# Nanobody mutations against an Rrf2 family transcriptional regulator

The target is an Rrf2 family transcriptional regulator from unclassified Candidatus Omnitrophota.

Target sequence: MRLINKNIYYAVRSLVYIAQKQDEMTSVAELVSKLKMRRAFLRRILQVLSKRGILKSLKGKGGGFLLNTQPSKLRIIDVIRIFRGKIDIMNCLLEKDVCPHPDECVLMAKMKDIERKLYRTLKTTTIATLLKSRPRRQ

Starting nanobody, numbered sequentially along the chain: QVQLVQSGGGLVQAGGSLRLSCAASVRDFSDIDFGWYRQAPGKQRELVADILSSGSGLYADSGKGRFTISRDNAKNTVYLQMNRLKPEDTAVYYCHADALTPFEDDAWGQGTQVTVSS

Modelled complex:
Amino acid sequence: MRLINKNIYYAVRSLVYIAQKQDEMTSVAELVSKLKMRRAFLRRILQVLSKRGILKSLKGKGGGFLLNTQPSKLRIIDVIRIFRGKIDIMNCLLEKDVCPHPDECVLMAKMKDIERKLYRTLKTTTIATLLKSRPRRQ
Amino acid sequence: QVQLVQSGGGLVQAGGSLRLSCAASVRDFSDIDFGWYRQAPGKQRELVADILSSGSGLYADSGKGRFTISRDNAKNTVYLQMNRLKPEDTAVYYCHADALTPFEDDAWGQGTQVTVSS
């Protein structure tokens, strides 16, 4: 079970691109061209984000999508919850019940530290955080 | 909207124990990640423990091995069991609920004083 699946990955990429456009509408065609992915797949992702209120959509000519929240309020953990529901980080890292005495296991203690750090990273990384990262030059 | 009502706390001697409770008024309790924070006078509010919707408890170093966070989804209640208390644990303790959407704010309990005398 992967924490970041294909839906989540491209949802985040779409949100970053739309956020870069600020108040300009972003069309499905524009995103398809920029992200180089199948139109039907991208449209399904955008429809989920719109249904959950993350995006505003306008139909018709000149229509498209805008963010319906500030990029600084839209955390990676929010996007994960939209597509996966409950987050179980340890289940992505280890099989359940692998250690018969987890309270005495040094390895399990280290894995819980990793879980904690990952959880805090997902809660503190926002779309705005990803906007501040400079893309590589072409 | 999540509303959090705390109970427990008070004065205890070093080496003693307390259990803090946090009752949540919410429809989606089992989906919500909760936590306990504390704030000593003149210091920043700091994380003590998180309890994820999965049931996983995540602990900061300050209470590691002494504190246990738990949840009862049937009673919509989160607990912090604090054992082997030290004077350094003296603070106002706050229950916290993580927002499920970016359109909601995190929720905080009213705070409860824990005082550990030497």

All structures and binding effects described here are computed predictions, not laboratory measurements.

## S54N and D98N

Each variant is compared with the reference, the best design so far, initially the starting nanobody. Binder S54, in CDR2, rests against target D88, while binder D98, in CDR3, forms salt bridges with target R75, R81 and K123.

With S54N and D98N, the binder is predicted to bind less tightly. The model cannot place it reliably. Removing a negative charge from among basic residues is a plausible cause, though S54N may contribute.

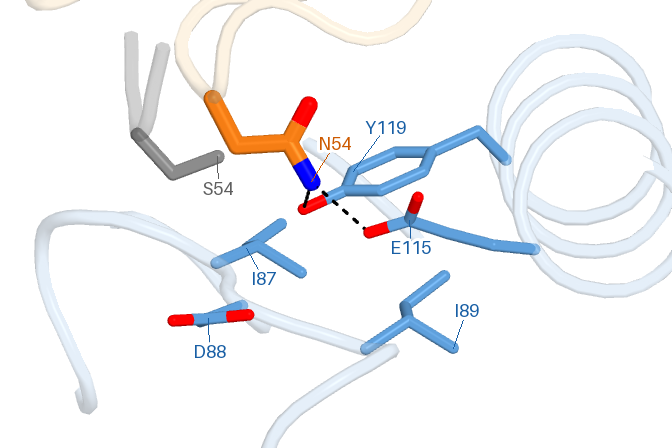
S54N near target D88, E115 and Y119, with the old side chain gray, the new one orange and target residues blue. In every panel, a dashed line is a polar contact in that particular model; the discussion ignores those that don't recur across predictions.

## S54H and F103K

Binder S54 again starts beside target D88. Binder F103, in CDR3, lies against target loop residues G53, I54 and T69.

Against the reference, S54H with F103K comes out weaker in predicted binding, and no dependable pose emerges. A charged lysine probably suits this uncharged patch poorly, but the histidine's effect cannot be separated out.

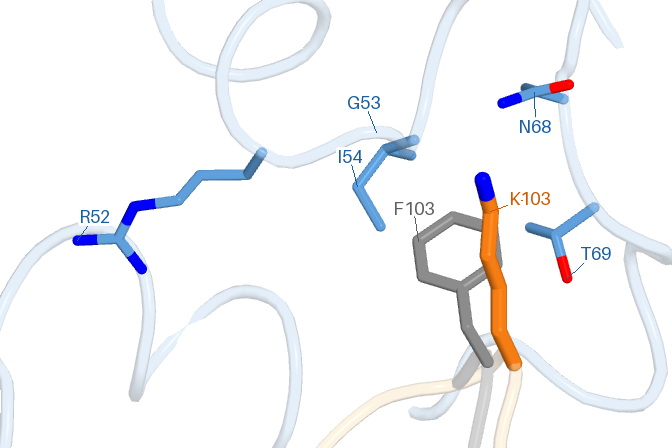
F103K beside target G53, I54 and T69.

## S56N and L58A

In CDR2, binder S56 hydrogen-bonds to target E115, and binder L58 leans on E115, R116 and Y119 of the same helix.

The change to S56N and L58A helps predicted binding, and this variant becomes the reference. N56 keeps the E115 bond, adds one to the target's K112 backbone, and engages R116 through packing and a backbone hydrogen bond. A58 touches only R116. Binder D50 gains a salt bridge to target R116 and binder L52 reaches E115, while binder D33 trades target R81 and Y119 for K123. The longer polar side chain and smaller neighbor may together let CDR2 settle against the helix.

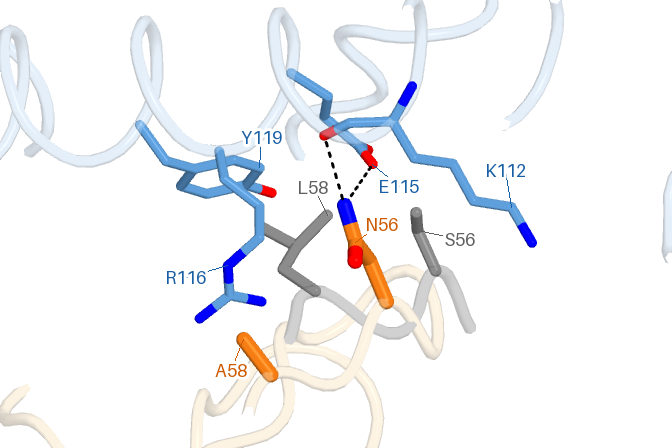
S56N and L58A with target K112, E115, R116 and Y119.

## N56Y and F103Y

Binder N56 hydrogen-bonds to target K112, E115 and R116, and binder F103 now covers target G53 and I54.

The N56Y and F103Y variant has far weaker predicted binding than the reference, and its placement is uncertain. A tyrosine at 56 probably cannot reproduce the compact amide's bonds, and the added hydroxyl at 103 may also fit poorly.

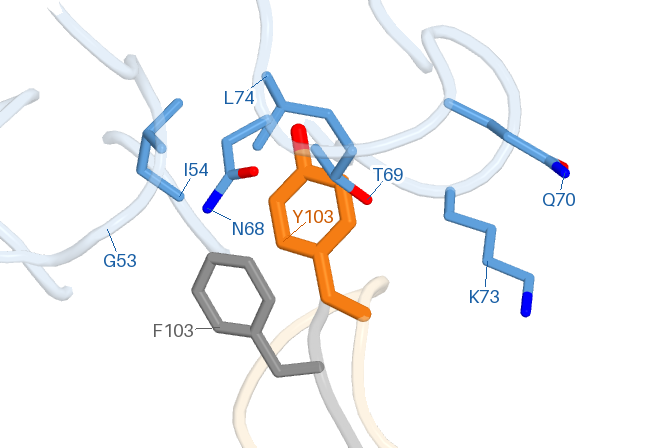
F103Y laid onto the reference pose, near target G53, I54 and T69.

## L52I and F103L

Binder L52, in CDR2, sits against target E115, R116 and Y119, while binder F103 meets target G53 and I54.

In the prediction, L52I with F103L leaves binding essentially as it was, so the reference stays. I52 loses R116 and L103 loses I54, while binder D33 regains target R81 and Y119. Both replacements stay hydrophobic, which may explain the tolerance, and the recovered contacts may offset the losses.

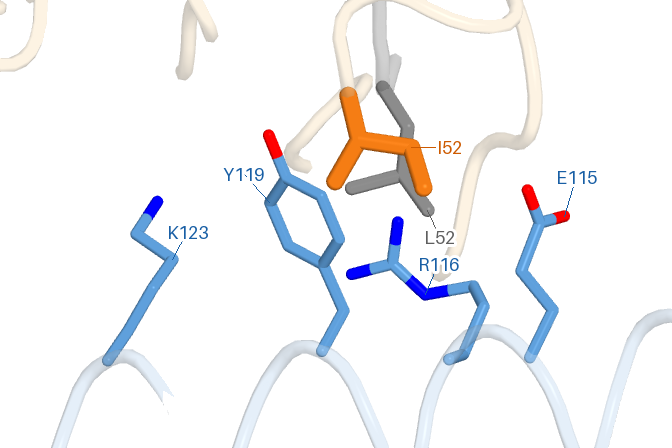
L52I beside target E115, R116 and Y119.

## D50N and D98N

Binder D50, in CDR2, forms a salt bridge with target R116, and binder D98 pairs with target R75 and K123.

With D50N and D98N, the binder is expected to bind far less tightly, and the model finds no convincing arrangement. Amides preserve the size of these side chains but remove their charge, so lost attraction to the basic surface is the likely reason.

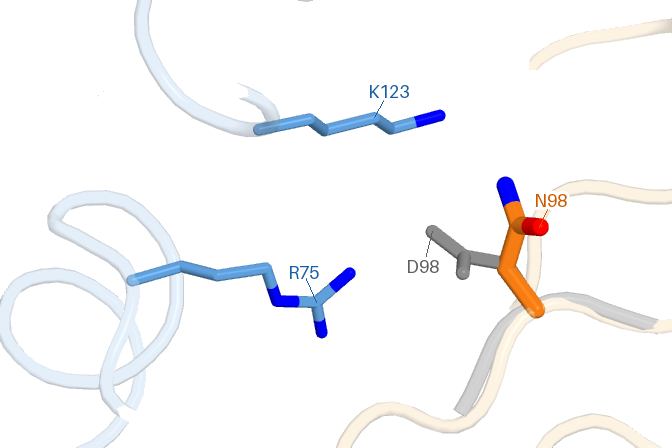
D98N laid onto the reference pose, with target R75 and K123.

## D50N and S53N

Binder D50 pairs with target R116, and binder S53, also in CDR2, hydrogen-bonds to target Y119.

Compared with the reference, D50N plus S53N is weaker in modelled binding. N50 holds R116 with only a hydrogen bond, N53 switches to the target's I87 backbone, and binder D33 returns to Y119. Losing the salt bridge may outweigh these gains. Because a pose survives here, D50N alone seems insufficient to explain the previous variant's larger drop.

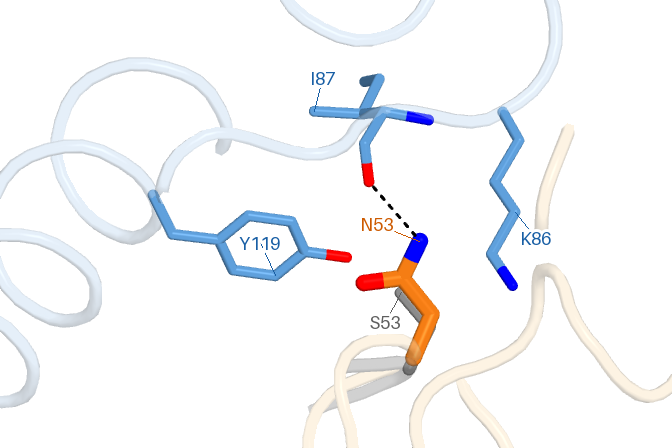
S53N among target K86, I87 and Y119.

## S30Y and F103H

Binder S30, in CDR1, only grazes target K86. Binder F103 rests on target G53 and I54.

The change to S30Y and F103H greatly hurts predicted binding, leaving no trustworthy pose. Histidine is more polar than phenylalanine or the leucine tolerated earlier, which may matter on this patch. The bulk added at 30 could also be responsible.

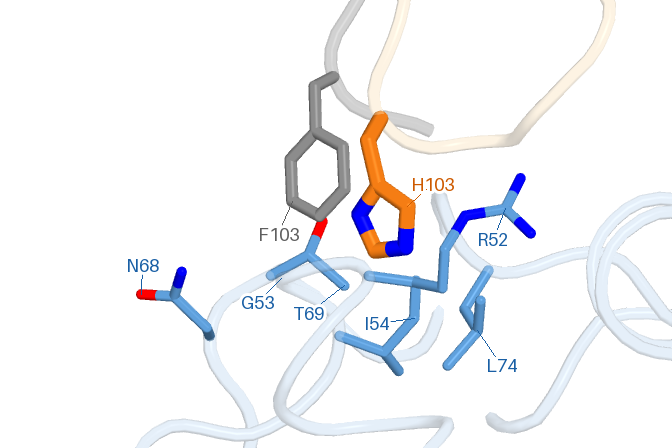
F103H laid onto the reference pose, near target G53, I54 and L74.

## A99D and L100H

In CDR3, binder A99 hydrogen-bonds through its backbone to target R75, and binder L100 lies against target R81.

For the A99D and L100H variant, computed binding is far weaker than the reference's, with no settled placement. Nearby arginines do not appear to guarantee that an acid fits. Aspartate may crowd the backbone bond, or histidine may replace leucine's packing poorly.

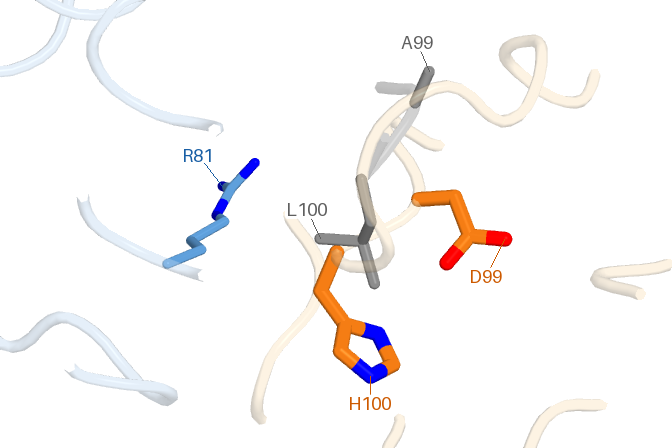
L100H and A99D with target R81.

## D31E and L100G

Binder D31, in CDR1, touches target K86, while binder L100 covers target R81.

D31E with L100G reduces predicted binding. E31 keeps the K86 contact, but G100 merely brushes target D78 and R81. Lost packing along the arginine and a more flexible CDR3 are the likelier explanations, although neither mutation is tested alone.

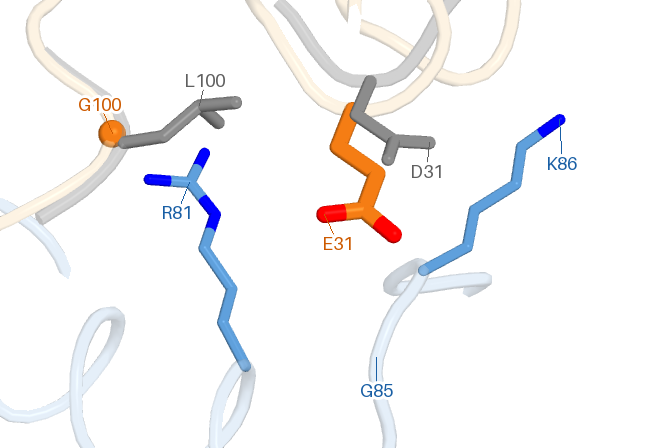
L100G and D31E near target R81 and K86.

## S54R and A99V

In the current reference, binder S54 hydrogen-bonds to target E115, and the backbone of binder A99 bonds to target R75.

With S54R and A99V, the binder appears in the model to bind far less tightly, and its position is unresolved. Arginine could in principle pair with E115, but may be too long for this spot. Branched valine may likewise crowd position 99.

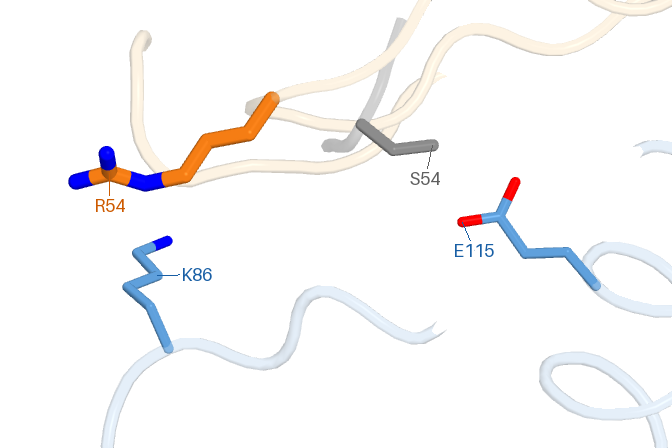
S54R with target K86 and E115.

## S53G and P102R

Binder S53 hydrogen-bonds to target Y119. Binder P102, in CDR3, nestles among target I54, K73, L74 and D78.

S53G with P102R is far weaker than the reference in predicted binding and yields no reliable complex. Glycine removes the bonding hydroxyl, while arginine replaces a compact, rigid ring with a long charged chain near K73. Either could unsettle the interface.

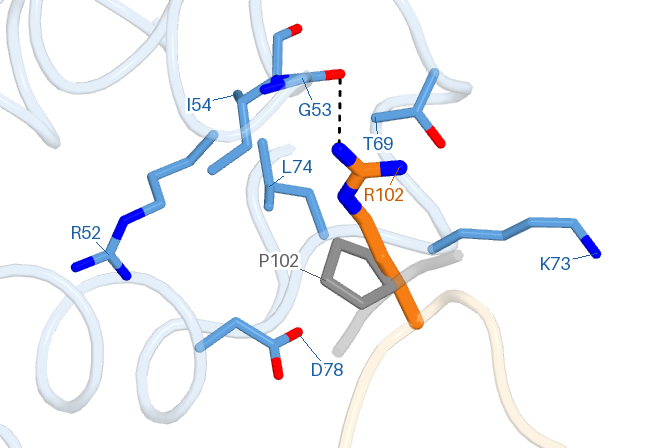
P102R among target I54, K73, L74 and D78.

## N56Q and L100T

Binder N56 ties CDR2 to target K112, E115 and R116, and binder L100 contacts target R81.

The change to N56Q and L100T sharply hurts expected binding, and the model cannot settle on a pose. Glutamine keeps the amide but extends it, possibly beyond its partners. Threonine also offers R81 less nonpolar surface than leucine does.

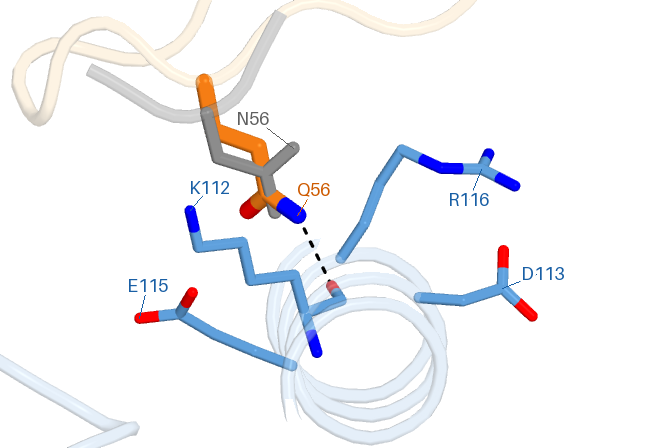
N56Q beside target K112, E115 and R116.

## L52I and S53G

Binder L52 lies along target E115, R116 and Y119, and neighboring binder S53 bonds to Y119.

The L52I and S53G variant is predicted to bind far more weakly than the reference, with no credible placement. L52I is tolerated alongside F103L, so suspicion falls on S53G or the combination. Glycine may loosen CDR2 as well as removing a hydrogen bond.

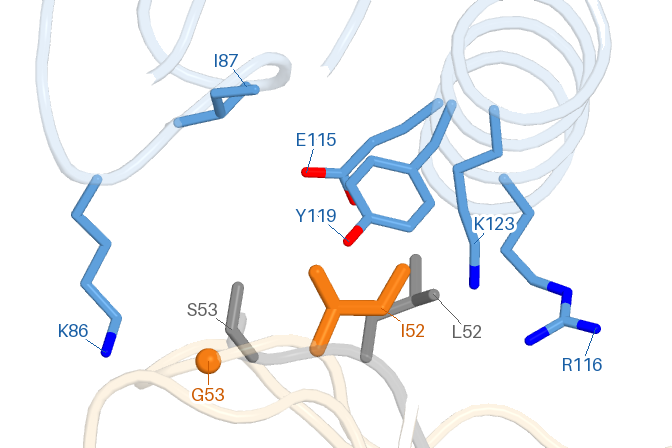
L52I and S53G near target I87, E115, R116 and Y119.

## N56T and D105S

Binder N56 bonds to the target helix at K112, E115 and R116. Binder D105, in CDR3, has only a glancing contact with target K73.

N56T with D105S greatly reduces computed binding and leaves the pose in doubt. Threonine is shorter and branched, so it probably cannot span the same partners. Losing another negative charge may add to the cost.

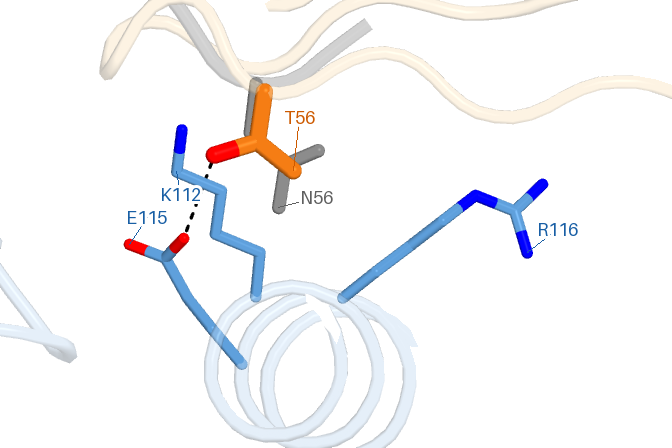
N56T with target K112, E115 and R116.

## D33N and S53R

Binder D33, in CDR1, forms a salt bridge with target K123, and binder S53 hydrogen-bonds to target Y119.

With D33N and S53R, the binder is predicted to bind more tightly, and this variant becomes the reference. N33 lies against Y119 and hydrogen-bonds to it, while R53 reaches the target's I87 backbone. Binder D98 gains a bond to Y119 but loses its salt bridge with target R75.

Closer engagement of the tyrosine may outweigh the lost charge pairs. The I87 bond alone is an incomplete explanation, since the less favored D50N and S53N variant also makes it.

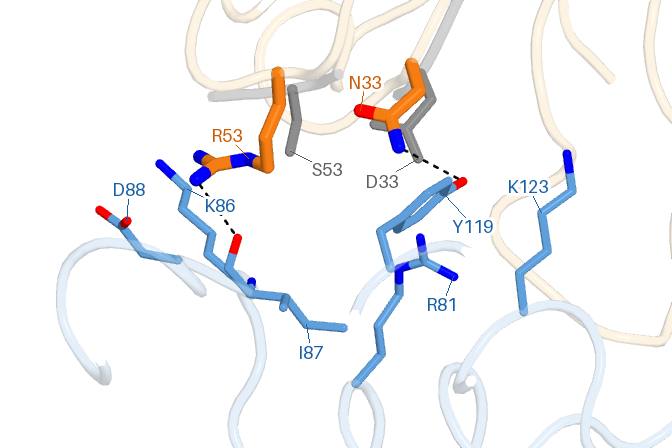
S53R and D33N near target K86, I87, Y119 and K123.

## N33P and D98E

Binder N33 touches and hydrogen-bonds to target Y119. Binder D98 also bonds to Y119 and forms a salt bridge with target K123.

Against the reference, N33P with D98E is stronger in predicted binding, and both mutations are kept. P33 retains contact with Y119 without the hydrogen bond. E98 preserves the aspartate's interactions and adds packing against Y119. Binder R53 now touches target K86, while binder D105 loses a salt bridge with target K73. The proline ring and longer acid may enclose the tyrosine better, though their contributions are not separated.

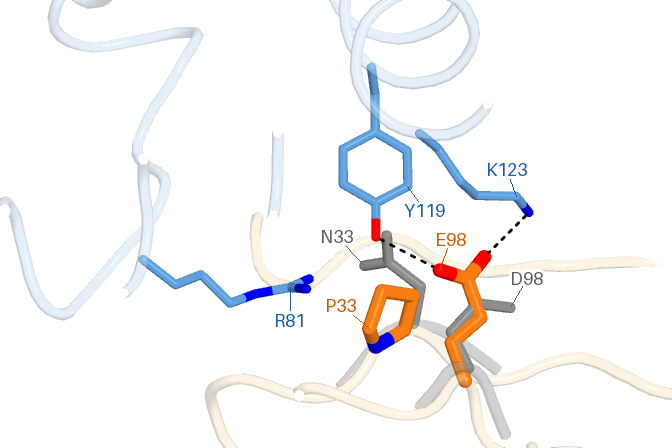
D98E and N33P with target R81, Y119 and K123.

## The resulting design and what the target favors

The best design overall carries D33P, S53R, S56N, L58A and D98E. Its predicted binding is far stronger than the starting nanobody's, with moderate confidence in the modelled interface.

Final sequence: QVQLVQSGGGLVQAGGSLRLSCAASVRDFSDIPFGWYRQAPGKQRELVADILRSGNGAYADSGKGRFTISRDNAKNTVYLQMNRLKPEDTAVYYCHAEALTPFEDDAWGQGTQVTVSS

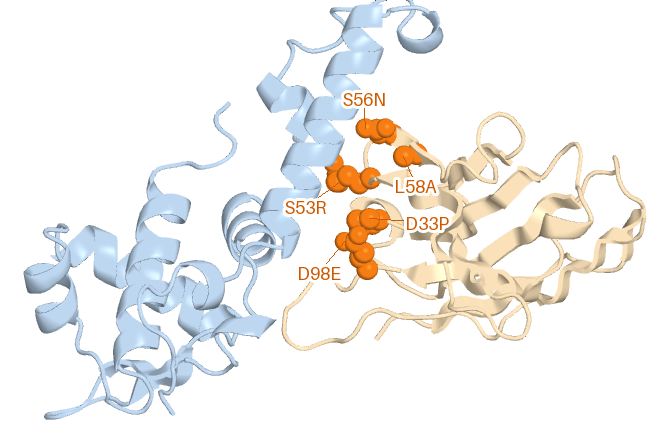
The whole final complex, with the target pale blue, the binder pale orange and side chains that differ from the start as orange spheres.

The predictions favor a binder that follows the target helix from K112 to K123. They favor nonpolar contact with target Y119 from binder P33 and L52, and acids at binder 50 and 98 to meet target R116 and K123. Small polar side chains, binder S54 and N56, supply hydrogen bonds around target E115, with a compact alanine at binder 58. Binder R53 reaches the target's I87 backbone and is accommodated despite the like charge of nearby K86.

In CDR3, the predictions favor alanine at 99, whose backbone bonds to target R75, and leucine at 100 against target R81. Proline at 102 and a hydrophobic residue at 103 cover the patch around target G53, I54 and L74.

They disfavor neutralizing binder 50 or 98, glycine at 53, larger residues at 54 or 99, and more polar ones at 103. Every tested replacement of binder N56, L100 or P102 also fares worse. Because all mutations come in pairs, these preferences remain inferences about individual positions.